# Side-chain recognition between a minibinder and a bacterial GIY-YIG domain protein

The target was a bacterial GIY-YIG domain-containing protein, and the sequence used may represent a single domain of it.

Target sequence: MFWVYILQCSDDSFYVGHSDDLQKRLYEHETGLFSTCYTFNKRPIQLVFTEQFESRENALARERQLKGWSRAKKIALINSDWDKLILLSKSYFNS

Starting minibinder, 87 residues: HPKTEKEKVRDFAKMFAEVVLSPFGFIPEIAKFVKKKKAEFLKAGDYTPEAFEKFFEEVKKFVKKESESYVDQLFNAFLKAFKKELQ

The site on the target was largely helical. One part comprised Asn58, Ala61, Arg62 and Gln65, together with the strand residue Phe53. Another included Lys73, Leu77, Trp82 and Ile86, with Trp69 and Lys90 contributed by loops.

In the starting binder, Met15, Glu18, Val19, Ser22 and Pro23 met this surface from the first helix, Phe26 and Tyr70 from loops, and Gln73, Leu74 and Phe78 from the fourth helix. Each trial altered the running best and was compared with it. All structures and outcomes were computed, and none was measured by experiment.

## 1. Glu18Ala/Tyr70Leu

Predicted affinity for the target was reduced after Glu18Ala/Tyr70Leu. The binder's Glu18 had rested against target Phe93, while its Tyr70 had hydrogen-bonded to target Arg62 and lain against Leu77 and Trp82. The variant could not be placed reliably, so its contacts were unknown. Leucine lacks tyrosine's hydroxyl and aromatic ring, and alanine has little reach, so either change could have contributed. The starting design was retained.

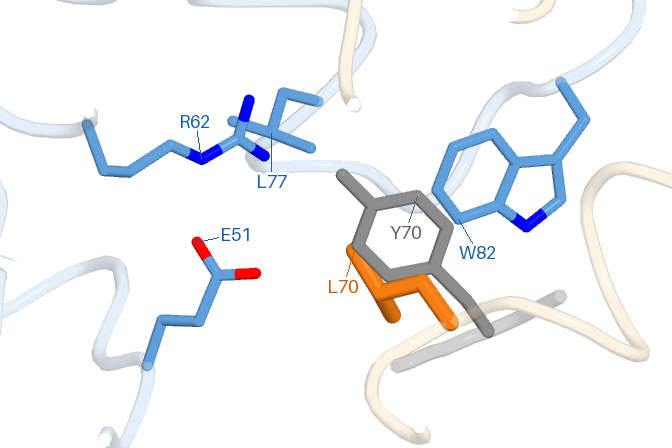
Tyr70Leu is shown with the old side chain in gray, the new one in orange, and target Glu51, Arg62, Leu77 and Trp82 in blue. In every panel, a dashed line is a polar contact in that particular model; the discussion ignores those that don't recur across predictions.

## 2. Ser67Thr

The Ser67Thr variant was predicted to be a better binder than the running best. Neither residue at this binder loop position made a persistent contact with the target, so the contacts did not explain the gain. Threonine's branched side chain may have restricted the loop leading to the binder's Tyr70. The change was carried forward.

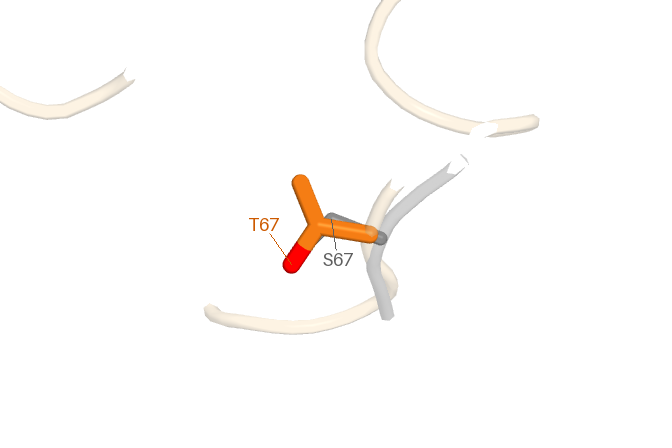
Ser67Thr is shown, with no target residue near enough to be drawn.

## 3. Tyr70Val

When Tyr70Val was put into the binder, computed affinity fell sharply. The loop tyrosine had combined a hydrogen bond to target Arg62 with nonpolar contact to Leu77 and Trp82, and with valine no dependable binding arrangement emerged. A short aliphatic side chain presumably could neither span that surface nor replace the hydroxyl, a reading consistent with the earlier leucine variant. Tyr70 was kept.

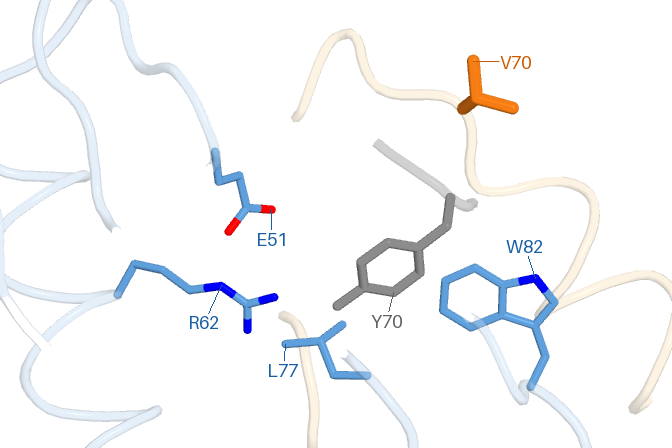
Tyr70Val is overlaid on the earlier design's pose, beside target Glu51, Arg62, Leu77 and Trp82.

## 4. Ser22Leu/Gln73Tyr

What Ser22Leu/Gln73Tyr did to modelled binding was weaken it greatly. Ser22, in the binder's first helix, had formed a backbone hydrogen bond with target Gln65 and further hydrogen bonds with Lys73 and Ser89. Gln73, in the binder's fourth helix, had leaned on target Trp82.

The variant's position on the target was uncertain. Both replacements added bulk, and leucine also removed a hydroxyl from polar surroundings, but their effects could not be separated. Neither was adopted.

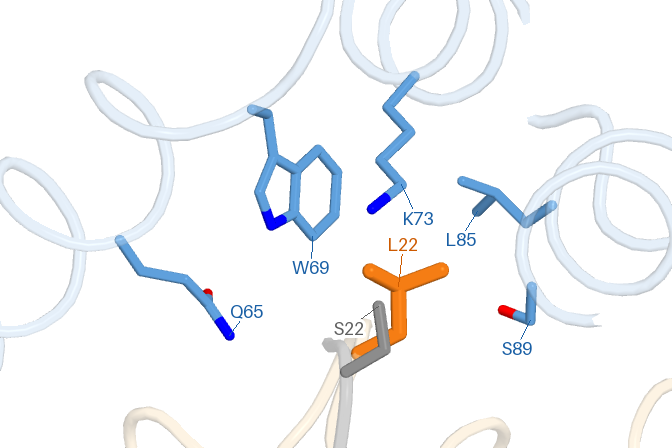
Ser22Leu is shown among target Gln65, Trp69, Lys73, Leu85 and Ser89.

## 5. Phe26Gln

After Phe26Gln, predicted affinity was greatly reduced. The binder's loop phenylalanine had nestled against target Phe53, Ala61, Arg62 and Gln65, whereas the glutamine variant gave no trustworthy complex. Arginine and glutamine carry methylene groups beneath their polar ends, so these target residues could offer a substantially nonpolar seat for a ring. A flexible amide probably suited it poorly, and the running best stood.

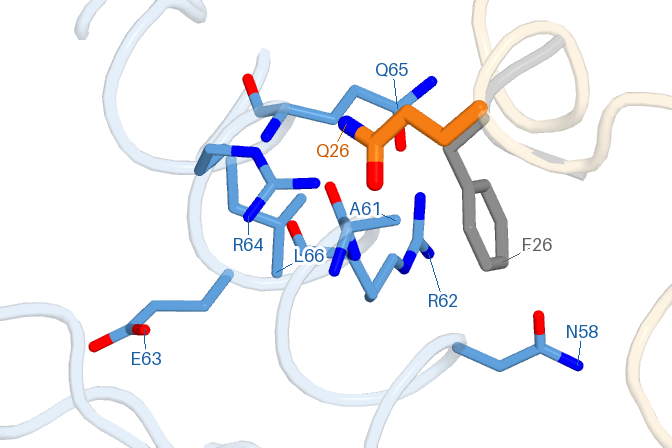
Phe26Gln is superimposed on the earlier design's pose, with target residues including Asn58, Ala61, Arg62 and Gln65.

## 6. Pro23Glu

The Pro23Glu variant was computed to be a far better binder than the running best. Proline, in the binder's first helix, had made a backbone hydrogen bond with target Arg62 and touched Trp69. Glutamate preserved these interactions and added a backbone hydrogen bond with target Gln65, contact with Leu85 and a salt bridge to Lys73. The binder's Val19 also came against target Ser89.

The gain plausibly reflected a polar side chain reaching further into the site, although removing proline's constraint on the helix may also have helped. Glu23 entered the running best.

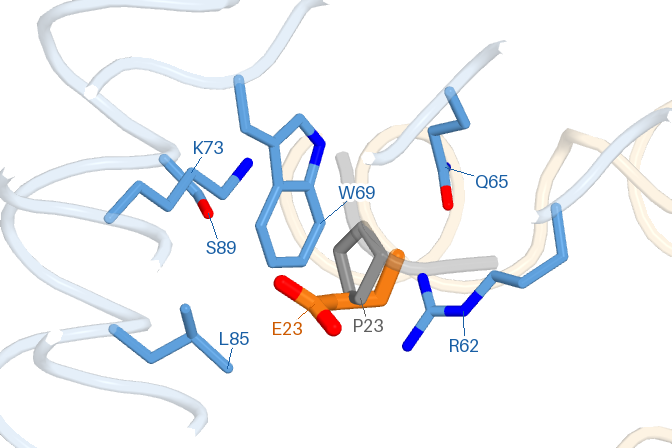
Pro23Glu is shown with target Arg62, Gln65, Trp69, Lys73, Leu85 and Ser89.

## 7. Glu29Lys

When Glu29Lys was introduced, expected affinity held at about the same level. This position in the binder's second helix had no lasting contact with the target before or after the change, which probably explained why a charge reversal mattered so little. The change was not carried forward.

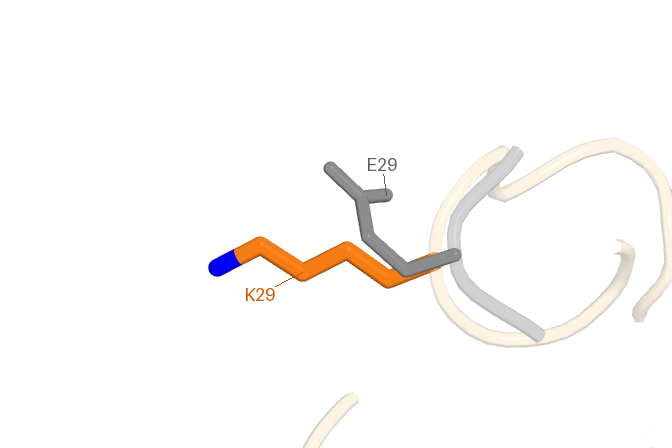
Glu29Lys is shown without target residues, none being close enough to draw.

## 8. Ser22Tyr

The effect of Ser22Tyr was to weaken predicted binding. In the running best, the serine had hydrogen-bonded to target Lys73 and touched Phe93. Tyrosine retained the backbone hydrogen bond with target Gln65 and lay against Lys73, Ser89 and Tyr92, but the hydrogen bond to Lys73 was gone.

Elsewhere, binder Ser69 gained contact with target Glu51, while binder Val19 lost target Ile86 and binder Glu23 lost its backbone hydrogen bond with target Arg62. The large ring appeared to have been accommodated at the expense of its neighbours on the helix. Serine was retained.

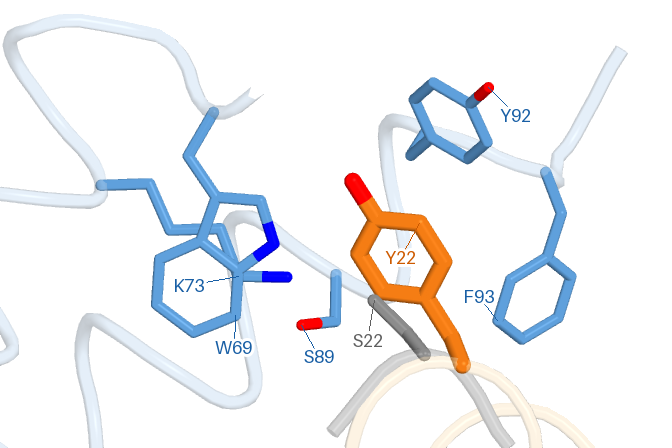
Ser22Tyr is shown beside target Trp69, Lys73, Ser89, Tyr92 and Phe93.

## 9. Glu66Gln/Phe78Leu

Modelled affinity was improved after Glu66Gln/Phe78Leu. Position 66, in the binder's third helix, made no stable contact with the target in either form. At position 78, in its fourth helix, leucine met target Ile86 just as phenylalanine had.

An aromatic ring thus seemed unnecessary against Ile86, but the unchanged contacts did not account for the improvement, and neither change could be credited alone. Both were carried forward.

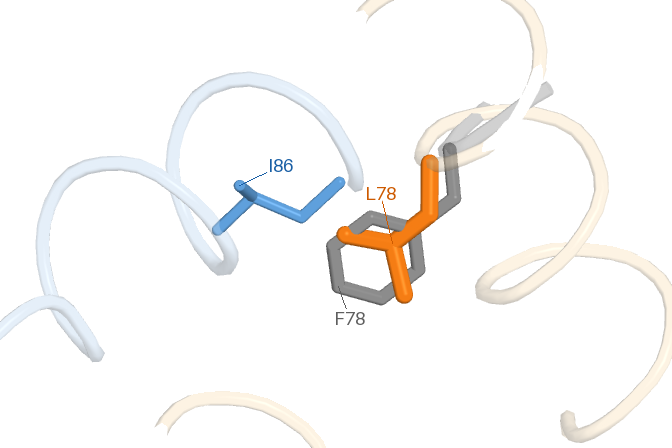
Phe78Leu is shown next to target Ile86.

## 10. Phe26Trp

The Phe26Trp variant was predicted to be a far worse binder than the running best. Tryptophan kept the contacts with target Phe53, Ala61, Arg62 and Gln65, reached Asn58 and formed a hydrogen bond to Gln65. However, the binder's Glu23 lost its backbone hydrogen bond with target Arg62.

These differences hardly explained so large a decline. The indole may have been too big for the seat and displaced the adjoining binder helix. Phe26 stayed.

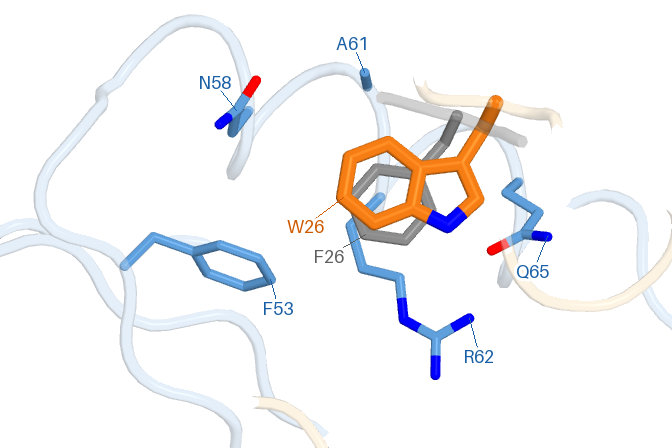
Phe26Trp is shown with target Phe53, Asn58, Ala61, Arg62 and Gln65.

## 11. Lys14Arg

With Lys14Arg in the binder, computed affinity held roughly steady. Neither side chain at this first-helix position engaged the target consistently, although the binder's Glu18 gained contact with target Ser91. An exchange that conserved charge outside the main interface evidently altered little, and the running best was left as it was.

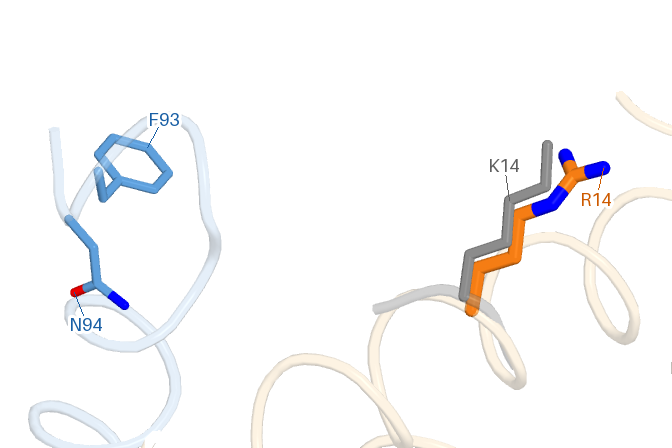
Lys14Arg is shown near target Phe93 and Asn94.

## 12. Phe26Arg

What Phe26Arg did to predicted binding was weaken it severely. The ring that had lain on target Phe53, Ala61, Arg62 and Gln65 was removed, and no reliable bound structure was obtained. Arginine would have brought a positive charge onto a partly nonpolar surface beside the target's own Arg62, probably an unfavorable combination. The change was discarded.

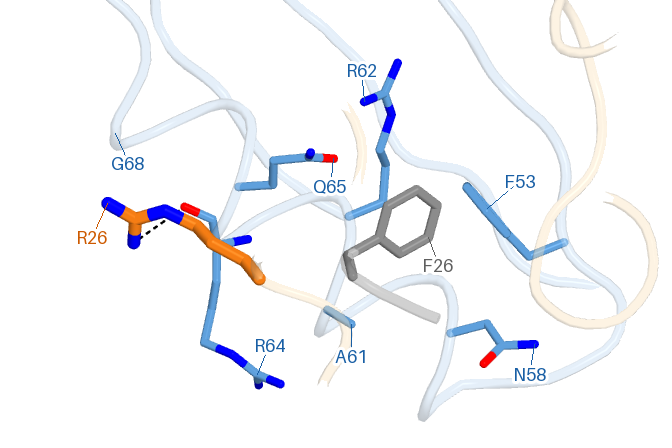
Phe26Arg is shown with target residues including Phe53, Ala61, Arg62, Arg64 and Gln65.

## 13. Phe26Gln

After Phe26Gln, now tried on the updated running best, predicted affinity was again greatly reduced. Phenylalanine had still occupied the patch formed by target Phe53, Ala61, Arg62 and Gln65, and the variant once more lacked a well-defined placement. Improvements elsewhere in the binder had apparently not made the ring dispensable, and it was kept.

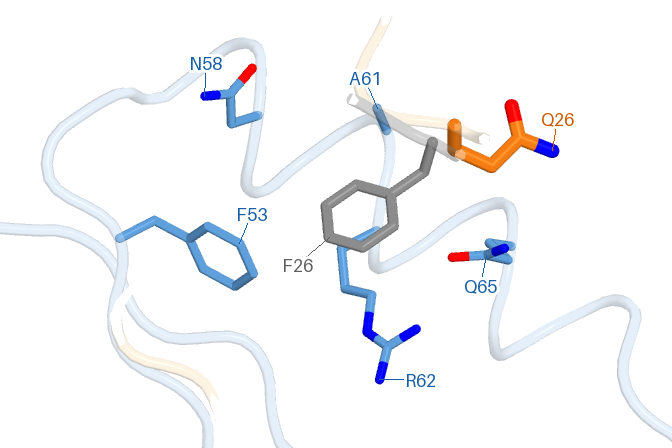
Phe26Gln is shown among target Phe53, Asn58, Ala61, Arg62 and Gln65.

## 14. Ser69Asp

The Ser69Asp variant was modelled as a far worse binder than the running best. This binder loop serine had sat against target Glu51 and hydrogen-bonded to it, whereas the variant could not be positioned with confidence. Aspartate replaced a hydrogen-bond donor with a carboxylate facing another carboxylate, making repulsion a likely cause. Ser69 was retained.

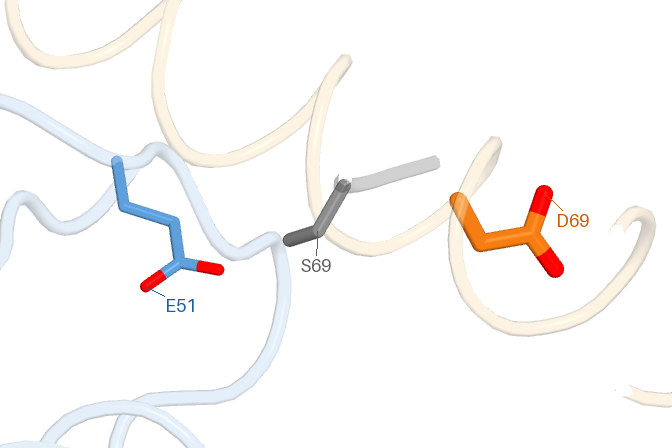
Ser69Asp is laid over the earlier design's pose, beside target Glu51.

## 15. Glu23Asn

When Glu23Asn was put into the binder, predicted affinity rose greatly. In the running best, glutamate had made backbone hydrogen bonds with target Arg62 and Gln65, contacts with Trp69 and Leu85, a salt bridge to Lys73 and a hydrogen bond to Ser89. Asparagine kept only the interactions with Arg62, Leu85 and Ser89, while the binder's Tyr70 gained contact with target Leu85.

The salt bridge was therefore not required, and the contacts alone did not explain the size of the gain. A compact neutral amide may have satisfied target Ser89 without the cost of burying a charge. Asn23 was carried forward.

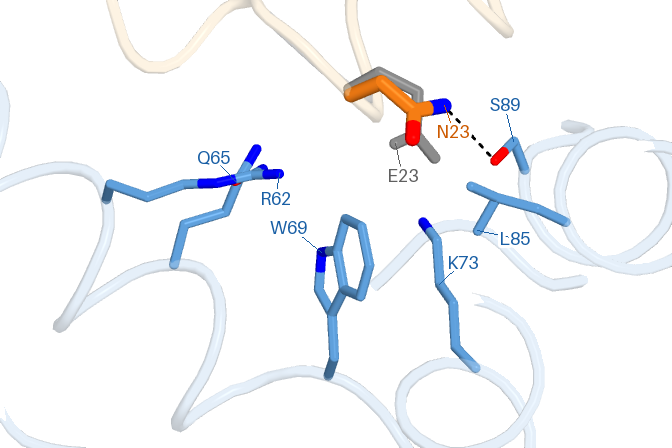
Glu23Asn is shown with target Arg62, Gln65, Trp69, Lys73, Leu85 and Ser89.

## 16. Ser22Trp

The effect of Ser22Trp was to weaken computed binding. Tryptophan preserved the backbone hydrogen bond with target Gln65 and the contact with Ser89, but lost serine's hydrogen bonds to target Lys73 and Asn94. The binder's Asn23 also parted from target Leu85. As with tyrosine, a bulky ring seemed to sacrifice close polar interactions and disturb the adjacent residue. The change was not kept.

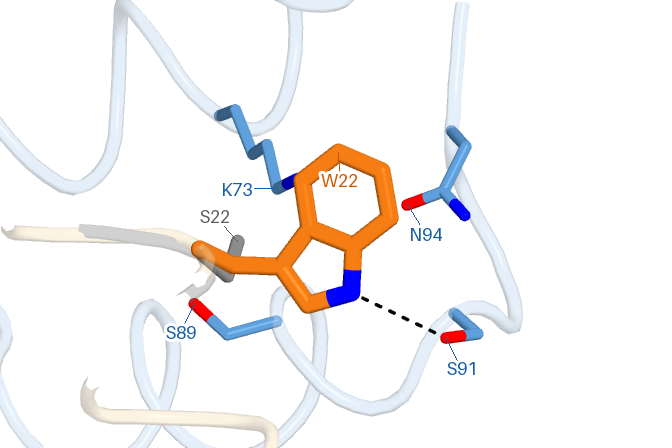
Ser22Trp is shown beside target Lys73, Ser89, Ser91 and Asn94.

## The resulting design

The overall best design came from trial 15 and differed from the start by Pro23Asn/Glu66Gln/Ser67Thr/Phe78Leu. It was predicted to bind far better than the starting design, and its interface was modelled with confidence.

Final sequence: HPKTEKEKVRDFAKMFAEVVLSNFGFIPEIAKFVKKKKAEFLKAGDYTPEAFEKFFEEVKKFVKKQTESYVDQLFNALLKAFKKELQ

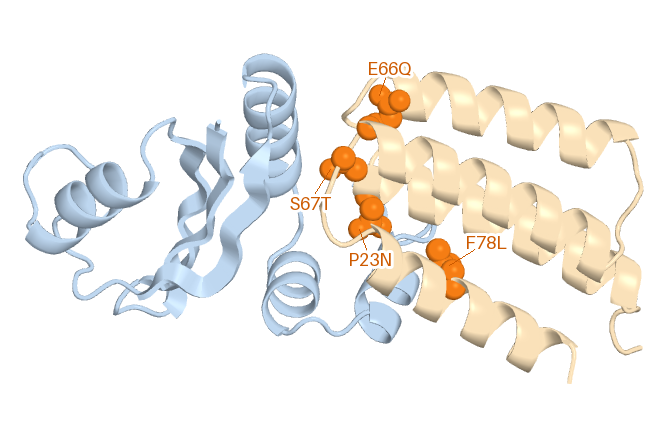
The final complex is shown with the target in pale blue, the binder in pale orange and the side chains that differ from the start as orange spheres.

## What the target asked of a binder

The predictions favored aromatic anchors in the binder's loops. Phe26 suited the patch formed by target Phe53, Asn58, Ala61, Arg62 and Gln65, where glutamine, arginine and even tryptophan fared far worse. Binder Tyr70 supplied both a hydrogen bond to target Arg62 and a ring against Leu77, Trp82 and Leu85.

Around these anchors, small neutral polar side chains were preferred: binder Ser22 toward target Lys73 and Asn94, binder Asn23 toward target Ser89, and binder Ser69 toward target Glu51. The binder's aliphatic Val19, Leu74 and Leu78 covered target Ile86, while its Met15 and Gln73 met target Lys90 and Trp82, respectively, although none of these positions was varied alone.

On the binder, the predictions argued against replacing Phe26, putting a smaller aliphatic residue at position 70, adding bulk at position 22 or placing a negative charge at position 69. They favored side chains matched to the site in size and polarity, even over alternatives that touched more of the target.